# Tuning a nanobody against a WXG100 protein

The surface this nanobody covers is helical and crowded with charge, with lysines and acidic residues lying among small polar and nonpolar ones. It belongs to a WXG100 family type VII secretion target from Intrasporangiaceae, possibly just one domain of the protein.

Target sequence: MAEKWMNTGSARGSATDLDAASKKIDKAEKSIDGLVNQLKAVWWGDDQKRFESKWTGGYKADLTDAAKTLHAAAENIRTEATQQDKTSS

Starting nanobody: EVQLVESGGGLVQPGGSLRLSCAASGFTISNKNMAWFRQAPGKEREFVAESISGIFTNYGASVVGRFTMSRDDSKNTVYLQMNSLRAEDTAVYYCAADVEDSPGEDYDYWGQGTLVTVSS

In silico complex, binder last:
Amino acid sequence: MAEKWMNTGSARGSATDLDAASKKIDKAEKSIDGLVNQLKAVWWGDDQKRFESKWTGGYKADLTDAAKTLHAAAENIRTEATQQDKTSS
Amino acid sequence: EVQLVESGGGLVQPGGSLRLSCAASGFTISNKNMAWFRQAPGKEREFVAESISGIFTNYGASVVGRFTMSRDDSKNTVYLQMNSLRAEDTAVYYCAADVEDSPGEDYDYWGQGTLVTVSS
């Protein structure tokens, strides 16, 4: 049977790092969305429309989902760390 | 003009509760990152809570489990529900917003602050 334990201090540090990564993904998604909208003003054609369609049709939501997933993982780590600390006290 | 106006601060006994409000004008909060920070006298400004695009909320370690941030997009307002208040929560509480969505800045507009004093 595999050993199960958690270094709760290190785990909470990793949760903080995951939340930091989640915020970077959120900011990147907003930045790209703004640039996609600005691109309409300076570039028009089939290639532009295809890129815009891929962005709005999936990639934007995929980045939002990634940010949410990293945050959920951070919260799960914190919950497990708190449970471990209570068991050890 | 972008404005953030905090309200709801005051004097409260330890163990008590307060709800802070931050009314935003000049922009729509719907998909914006909004946050609460606080600063006690002689200390550095401390992160309290942030609502990331209205999708999820992060909390500072010192307040997690006691404070709850929420948004009301129809009123263009964010809230901070503060429960189980302690003397160390005494601070000026600031509302902050990332209005411009600039990659290099987390928050570009700030309110004037509202004072919360936790004392017997």

Nothing here is measured in a lab: every structure and outcome comes from a computer prediction. Each round makes substitutions in the incumbent, the best nanobody so far, and is compared with it. Numbering runs sequentially along each chain, without an antibody scheme.

## Round 1

Problem: Are Asn33→Phe and Phe56→Trp together predicted to strengthen or weaken binding?

Solution: To weaken it. In the starting nanobody, Asn33 in CDR1 hydrogen-bonds to target Asp26 and Lys30, while Phe56 in CDR2 rests on target His71. The variant cannot be placed reliably. Both side chains grow, so crowding is plausible, but neither can be blamed alone.

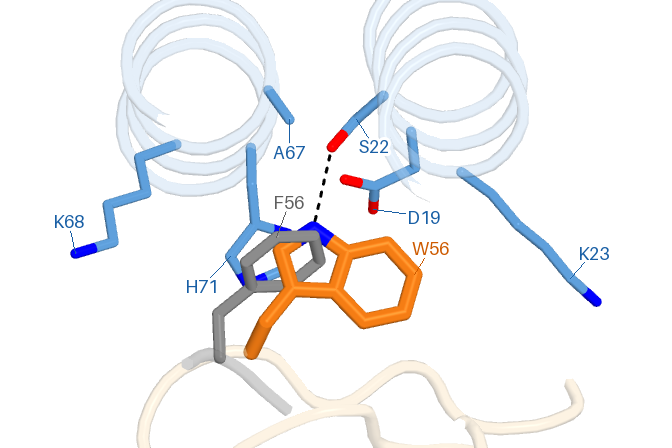
Phe56→Trp near target Ala67, Lys68 and His71, with the old side chain gray, the new one orange and target residues blue. The close-ups each come from a single predicted structure, whose polar contacts are dashed; the description keeps to bonds found in a majority of the models.

## Round 2

Problem: In predicted binding, is Phe56→Tyr with Asp106→Ala an improvement or a regression?

Solution: Neither; it performs on par. Tyr56 keeps the ring against target His71 and adds a hydrogen bond to target Ser22. In CDR3, Ala106 gives up a glancing contact with target Lys23. Other contacts shuffle without net benefit, and the incumbent stays.

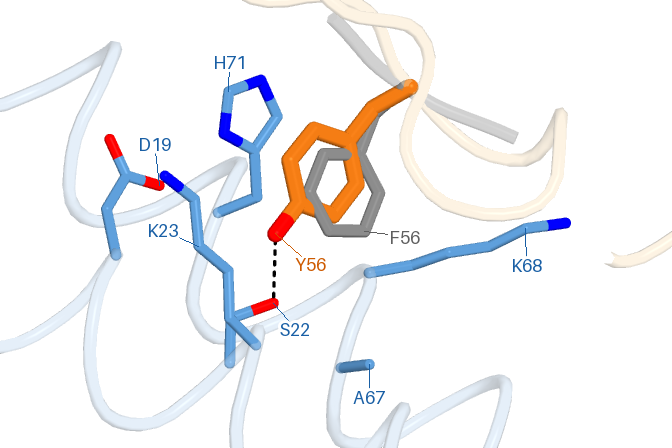
Phe56→Tyr with target Ser22, Ala67, Lys68 and His71.

## Round 3

Problem: How would Ile52→Phe change modelled engagement with the target?

Solution: It weakens engagement. Ile52 in CDR2 nestles against target Lys23 and Asp26, whereas the phenylalanine variant finds no dependable pose. The space probably suits a compact branched side chain better than a rigid ring.

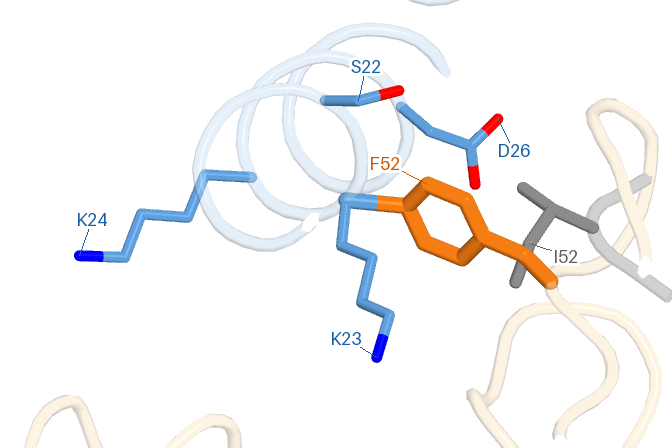
Ile52→Phe beside target Lys23 and Asp26.

## Round 4

Problem: Is Glu50→Tyr predicted to strengthen or weaken binding?

Solution: To weaken it. Glu50 in CDR2 lies against target Lys23 and forms a salt bridge with it. Tyrosine removes the charge and adds bulk, either of which could explain why the pose becomes uncertain.

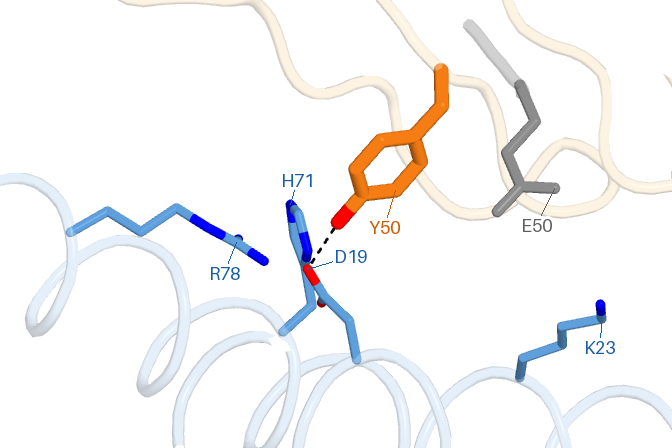
Glu50→Tyr with target Asp19, Lys23, His71 and Arg78.

## Round 5

Problem: Is Asn33→Asp a predicted improvement or a regression?

Solution: A regression. The amide's hydrogen bonds to target Asp26 and Lys30 give way to an unresolved interface. Aspartate has nearly the same shape, so repulsion from target Asp26 is the likely cause.

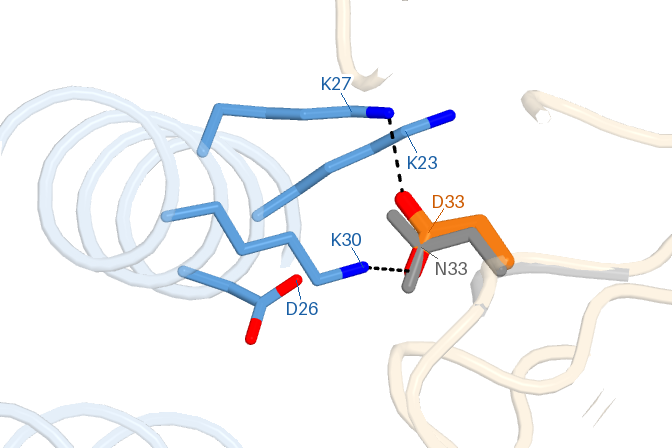
Asn33→Asp near target Asp26 and Lys30.

## Round 6

Problem: How would Ser53→Gln with Asn58→Ile, both in CDR2, change predicted engagement?

Solution: The pair strengthens it and is carried forward. Ser53 hydrogen-bonds to target Asp26 and Lys30; the longer glutamine keeps Asp26 and reaches Glu29 instead. Ile58 trades a hydrogen bond to target His71 for packing against target Asp19, and the backbone of binder Thr57 picks up His71.

Binder Phe56 and Pro103 also gain contacts, while binder Asn31 and Ile52 lose some. Longer polar reach and added nonpolar surface may both help, but their shares cannot be separated.

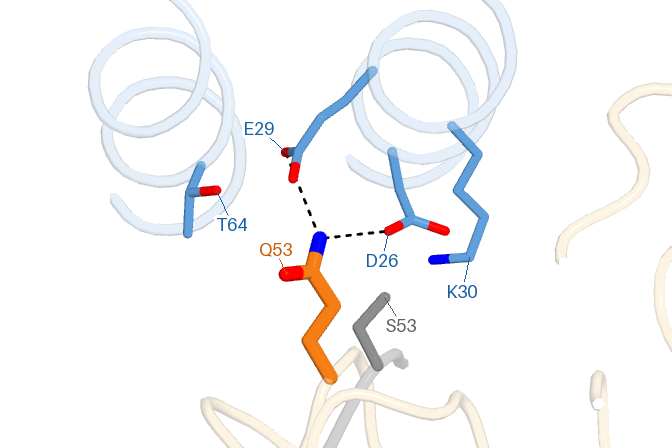
Ser53→Gln among target Asp26, Glu29, Lys30 and Thr64.

## Round 7

Problem: Is Phe56→Ser predicted to strengthen or weaken binding?

Solution: To weaken it greatly. The incumbent's ring now lies across target Ala67, Lys68 and His71. Serine is presumably too small to cover that patch, and no trustworthy pose emerges.

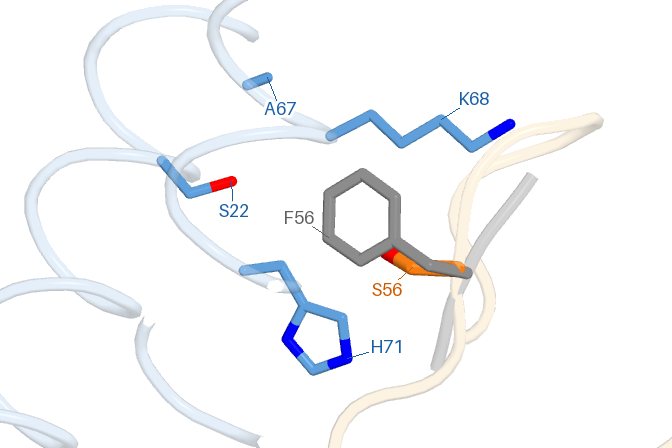
Phe56→Ser laid onto the earlier design's pose, near target Ala67, Lys68 and His71.

## Round 8

Problem: Is Phe56→Tyr alone a predicted improvement or a regression?

Solution: Neither. Tyrosine preserves the contacts with target Ala67, Lys68 and His71 and again hydrogen-bonds to target Ser22. That bond may only repay the cost of pulling the hydroxyl out of water. Phe56 stays.

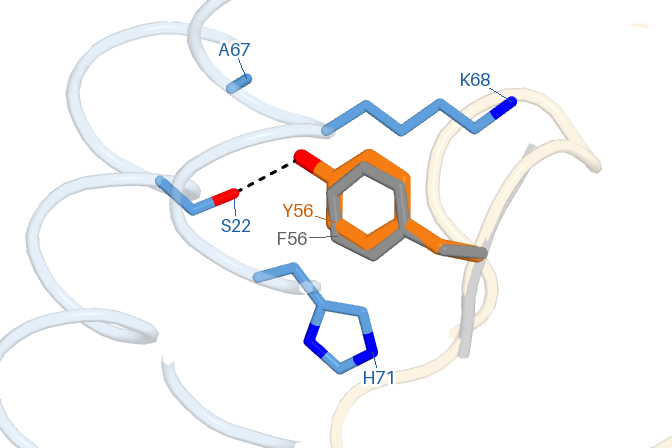
Phe56→Tyr alongside target Ser22, Ala67, Lys68 and His71.

## Round 9

Problem: How would Asp101→Asn change modelled engagement?

Solution: It strengthens engagement and joins the incumbent. This CDR3 residue leans on target Lys30 both before and after, and the only new contact is elsewhere, between framework Val64 and target Arg78. The contacts do not readily explain the gain.

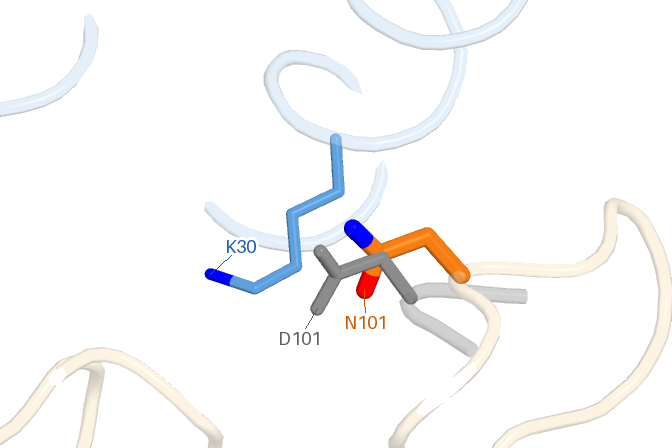
Asp101→Asn beside target Lys30.

## Round 10

Problem: Are Thr57→Tyr and Asp106→Gly together predicted to strengthen or weaken binding?

Solution: To weaken it sharply, leaving no settled pose. In the incumbent, Thr57 in CDR2 bonds to target His71 through its backbone, and Asp106 only brushes target Lys27. A bulky ring or a flexible glycine could each disturb a loop; the culprit is unknown.

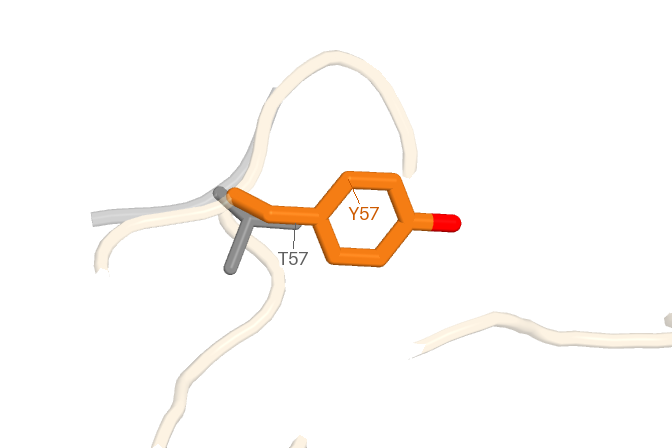
Thr57→Tyr, with no target residue close enough to draw.

## Round 11

Problem: Is Phe56→Ile a predicted improvement or a regression?

Solution: A large regression. With the ring gone from target Ala67, Lys68 and His71, the nanobody has no convincing placement. Isoleucine is hydrophobic too, which suggests that the patch needs a broad, flat partner.

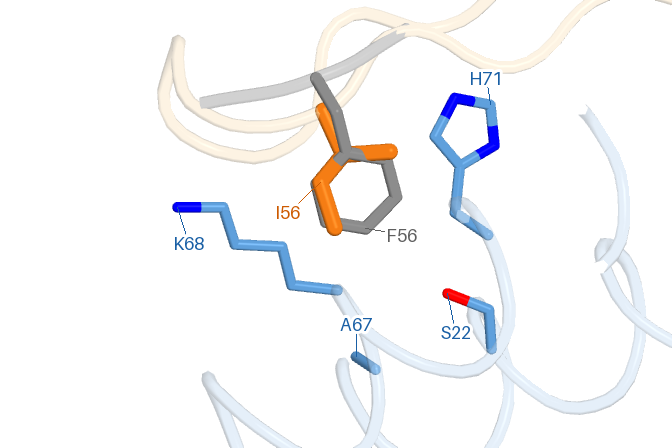
Phe56→Ile overlaid on the earlier pose, near target Ala67, Lys68 and His71.

## Round 12

Problem: How would Phe56→Thr with Ser102→Asp change predicted engagement?

Solution: It weakens engagement severely, and the interface is unresolved. Threonine replaces the ring covering target Ala67, Lys68 and His71, while aspartate adds charge where Ser102 in CDR3 grazes target Lys27. Losing the ring could suffice, judging by rounds 7 and 11, but aspartate's part is unknown.

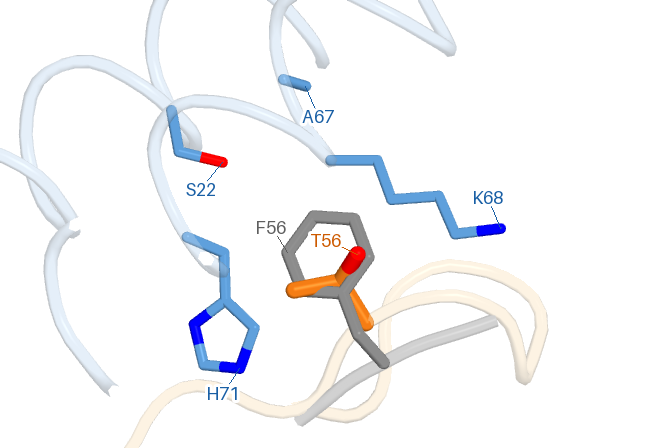
Phe56→Thr set on the earlier pose, with target Ala67, Lys68 and His71.

## Round 13

Problem: Is Phe56→Arg predicted to strengthen or weaken binding?

Solution: To weaken it greatly, with no reliable pose. Arginine is large, but it probably cannot mimic the ring's fit against target Ala67, Lys68 and His71, and its positive charge may be unwelcome beside that lysine.

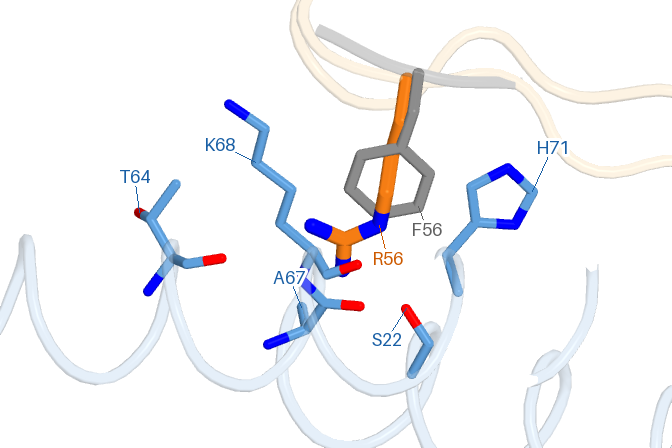
Phe56→Arg superposed on the earlier pose, near target Thr64, Ala67, Lys68 and His71.

## Round 14

Problem: Is Glu50→Gln a predicted improvement or a regression?

Solution: A regression. Glutamine still touches target Lys23, but the salt bridge becomes a neutral hydrogen bond. Binder Val64 loses target Arg78, and new hydrogen bonds from binder Asn31 and Asn101 do not compensate. Since glutamine matches glutamate in size, the charge appears to matter, consistent with round 4.

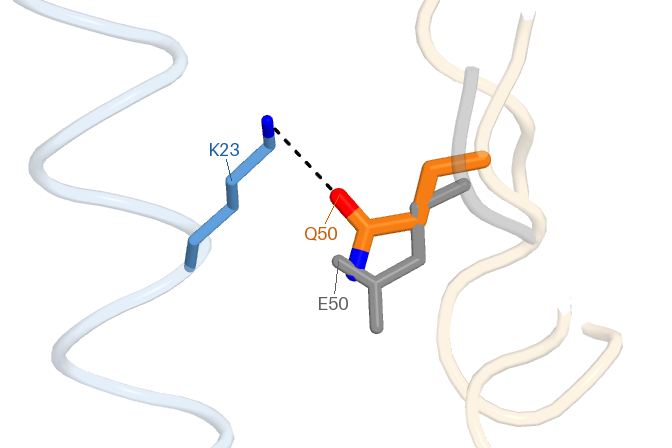
Glu50→Gln next to target Lys23.

## Round 15

Problem: How would Asn33→Ala change modelled engagement?

Solution: It leaves engagement about the same, so Asn33 stays. Alanine gives up the hydrogen bond to target Asp26 and merely skims target Lys30; binder Val64 also leaves target Arg78. That hydrogen bond seems dispensable, so round 5 more likely reflects an added charge than a missing amide.

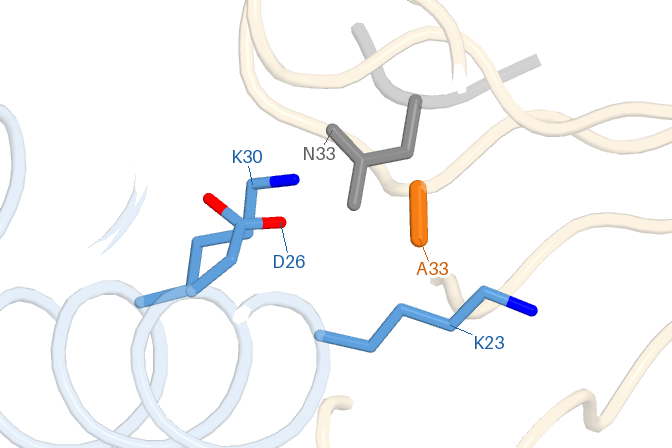
Asn33→Ala with target Lys23, Asp26 and Lys30.

## Round 16

Problem: Is Asp98→Leu predicted to strengthen or weaken binding?

Solution: To strengthen it greatly, and this becomes the incumbent. Asp98 in CDR3 forms a salt bridge with target Lys27 in the starting design, but by now it hardly reaches Lys27 or Lys30. Leucine settles against target Lys30, while binder Asn101 gains contact with target Asp33 and binder Pro103 with target Gly34.

A lysine has a long hydrocarbon stem beneath its charge. Leucine plausibly uses that surface and helps seat the rest of the loop.

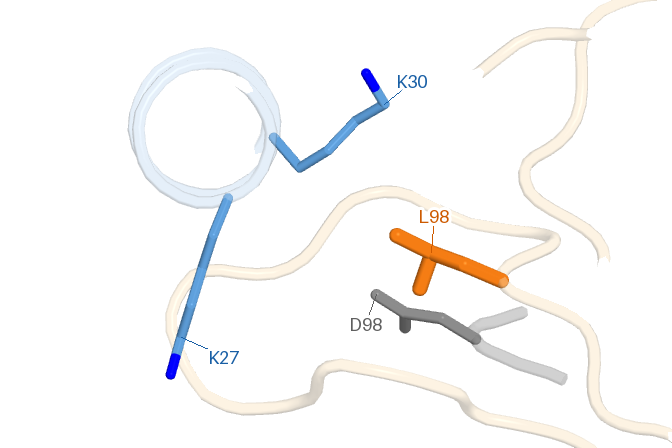
Asp98→Leu near target Lys27 and Lys30.

## Round 17

Problem: Is Asn33→Trp with Ser102→Leu a predicted improvement or a regression?

Solution: A large regression, without a credible pose. In the incumbent, Asn33 bonds to target Asp26, and Ser102 lightly touches target Lys30, Ser31 and Gly34. Both replacements are bulkier, and either might hold the surfaces apart.

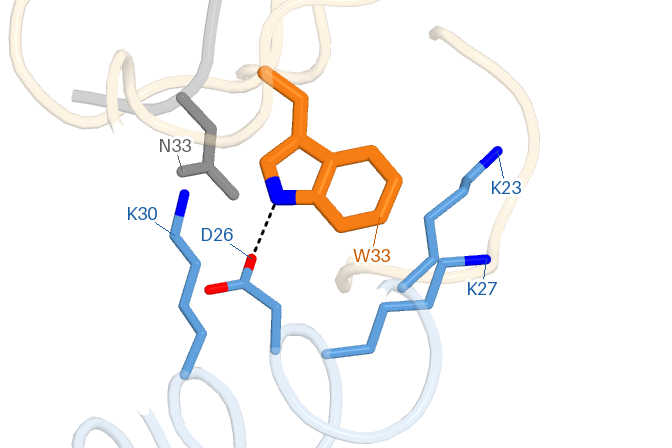
Asn33→Trp among target Lys23, Asp26, Lys27 and Lys30.

## Round 18

Problem: How would Asn101→Trp with Ser102→His change predicted engagement?

Solution: It weakens engagement drastically, and the placement becomes uncertain. Asn101 fits against target Lys30 and Asp33 and hydrogen-bonds to the latter, with little Ser102 just next door. Rings may overfill this stretch of CDR3, though neither substitution is tested alone.

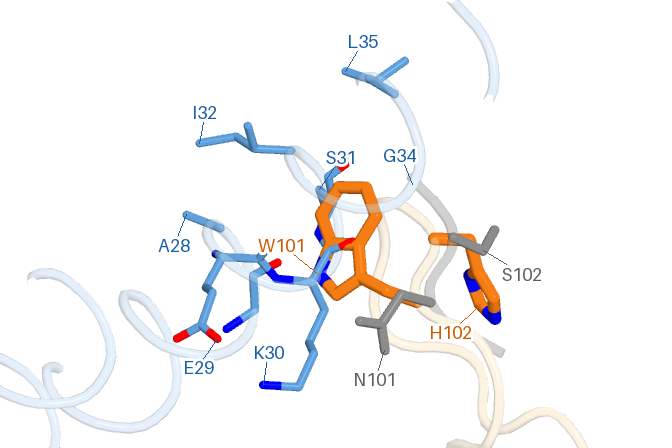
Asn101→Trp and Ser102→His laid onto the earlier pose, near target Lys27, Lys30, Ser31 and Gly34.

## Round 19

Problem: Is Phe56→Ile, now alongside Leu98, predicted to strengthen or weaken binding?

Solution: To weaken it greatly, as in round 11. Without the ring on target Ala67, Lys68 and His71, the pose is again in doubt. The improved CDR3 apparently cannot make up for it.

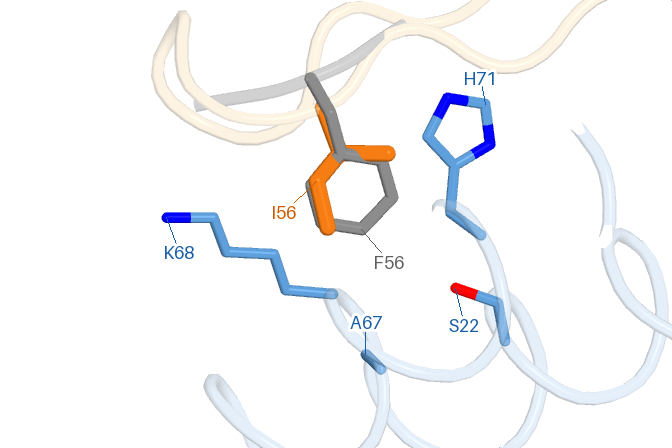
Phe56→Ile overlaid on the earlier pose, with target Ser22, Ala67, Lys68 and His71.

## What this target wants

The best design comes from round 16 and carries Ser53→Gln, Asn58→Ile, Asp98→Leu and Asp101→Asn. Its modelled interface is confident, and its predicted binding is far better than the starting nanobody's.

Final nanobody: EVQLVESGGGLVQPGGSLRLSCAASGFTISNKNMAWFRQAPGKEREFVAESIQGIFTIYGASVVGRFTMSRDDSKNTVYLQMNSLRAEDTAVYYCAALVENSPGEDYDYWGQGTLVTVSS

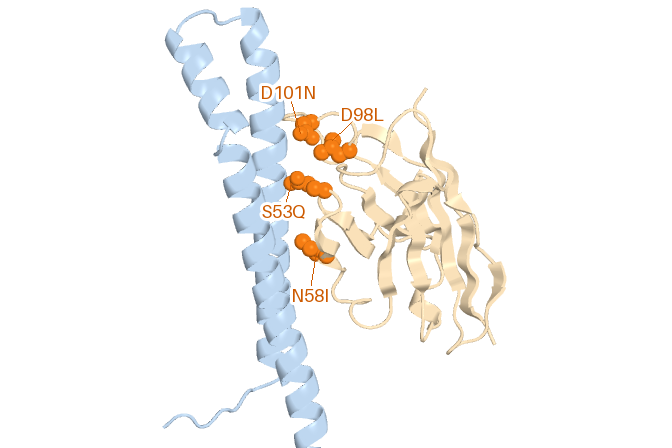
The final complex, with the target pale blue, the binder pale orange and the side chains that differ from the start as orange spheres.

In CDR2, the predictions favor phenylalanine or tyrosine at position 56, covering target Ala67, Lys68 and His71, and a negative charge at 50 for target Lys23. They prefer isoleucine to phenylalanine at 52. Binder Gln53 and Ile58 are favored as a pair: the glutamine ends up hydrogen-bonding to target Asp26, Glu29 and Thr64, and the isoleucine rests on target Asp19 and Lys23.

In CDR3, they favor leucine at 98 against target Lys30 and a neutral amide at 101 beside target Asp33. Binder Pro103 lies on target Gly34, Leu35 and Gln38, and binder Asp106 forms a salt bridge with target Lys27, though neither is tested alone.

The predictions argue against non-aromatic residues at binder position 56, loss of the charge at 50 and an acid at 33, where small neutral residues do well enough. Extra bulk at 33, 57, 101 and 102 is suspect, but only from paired substitutions. On this lysine-rich face, the models favor keeping an acid where it makes a steady salt bridge and trying a neutral or nonpolar side chain where it does not.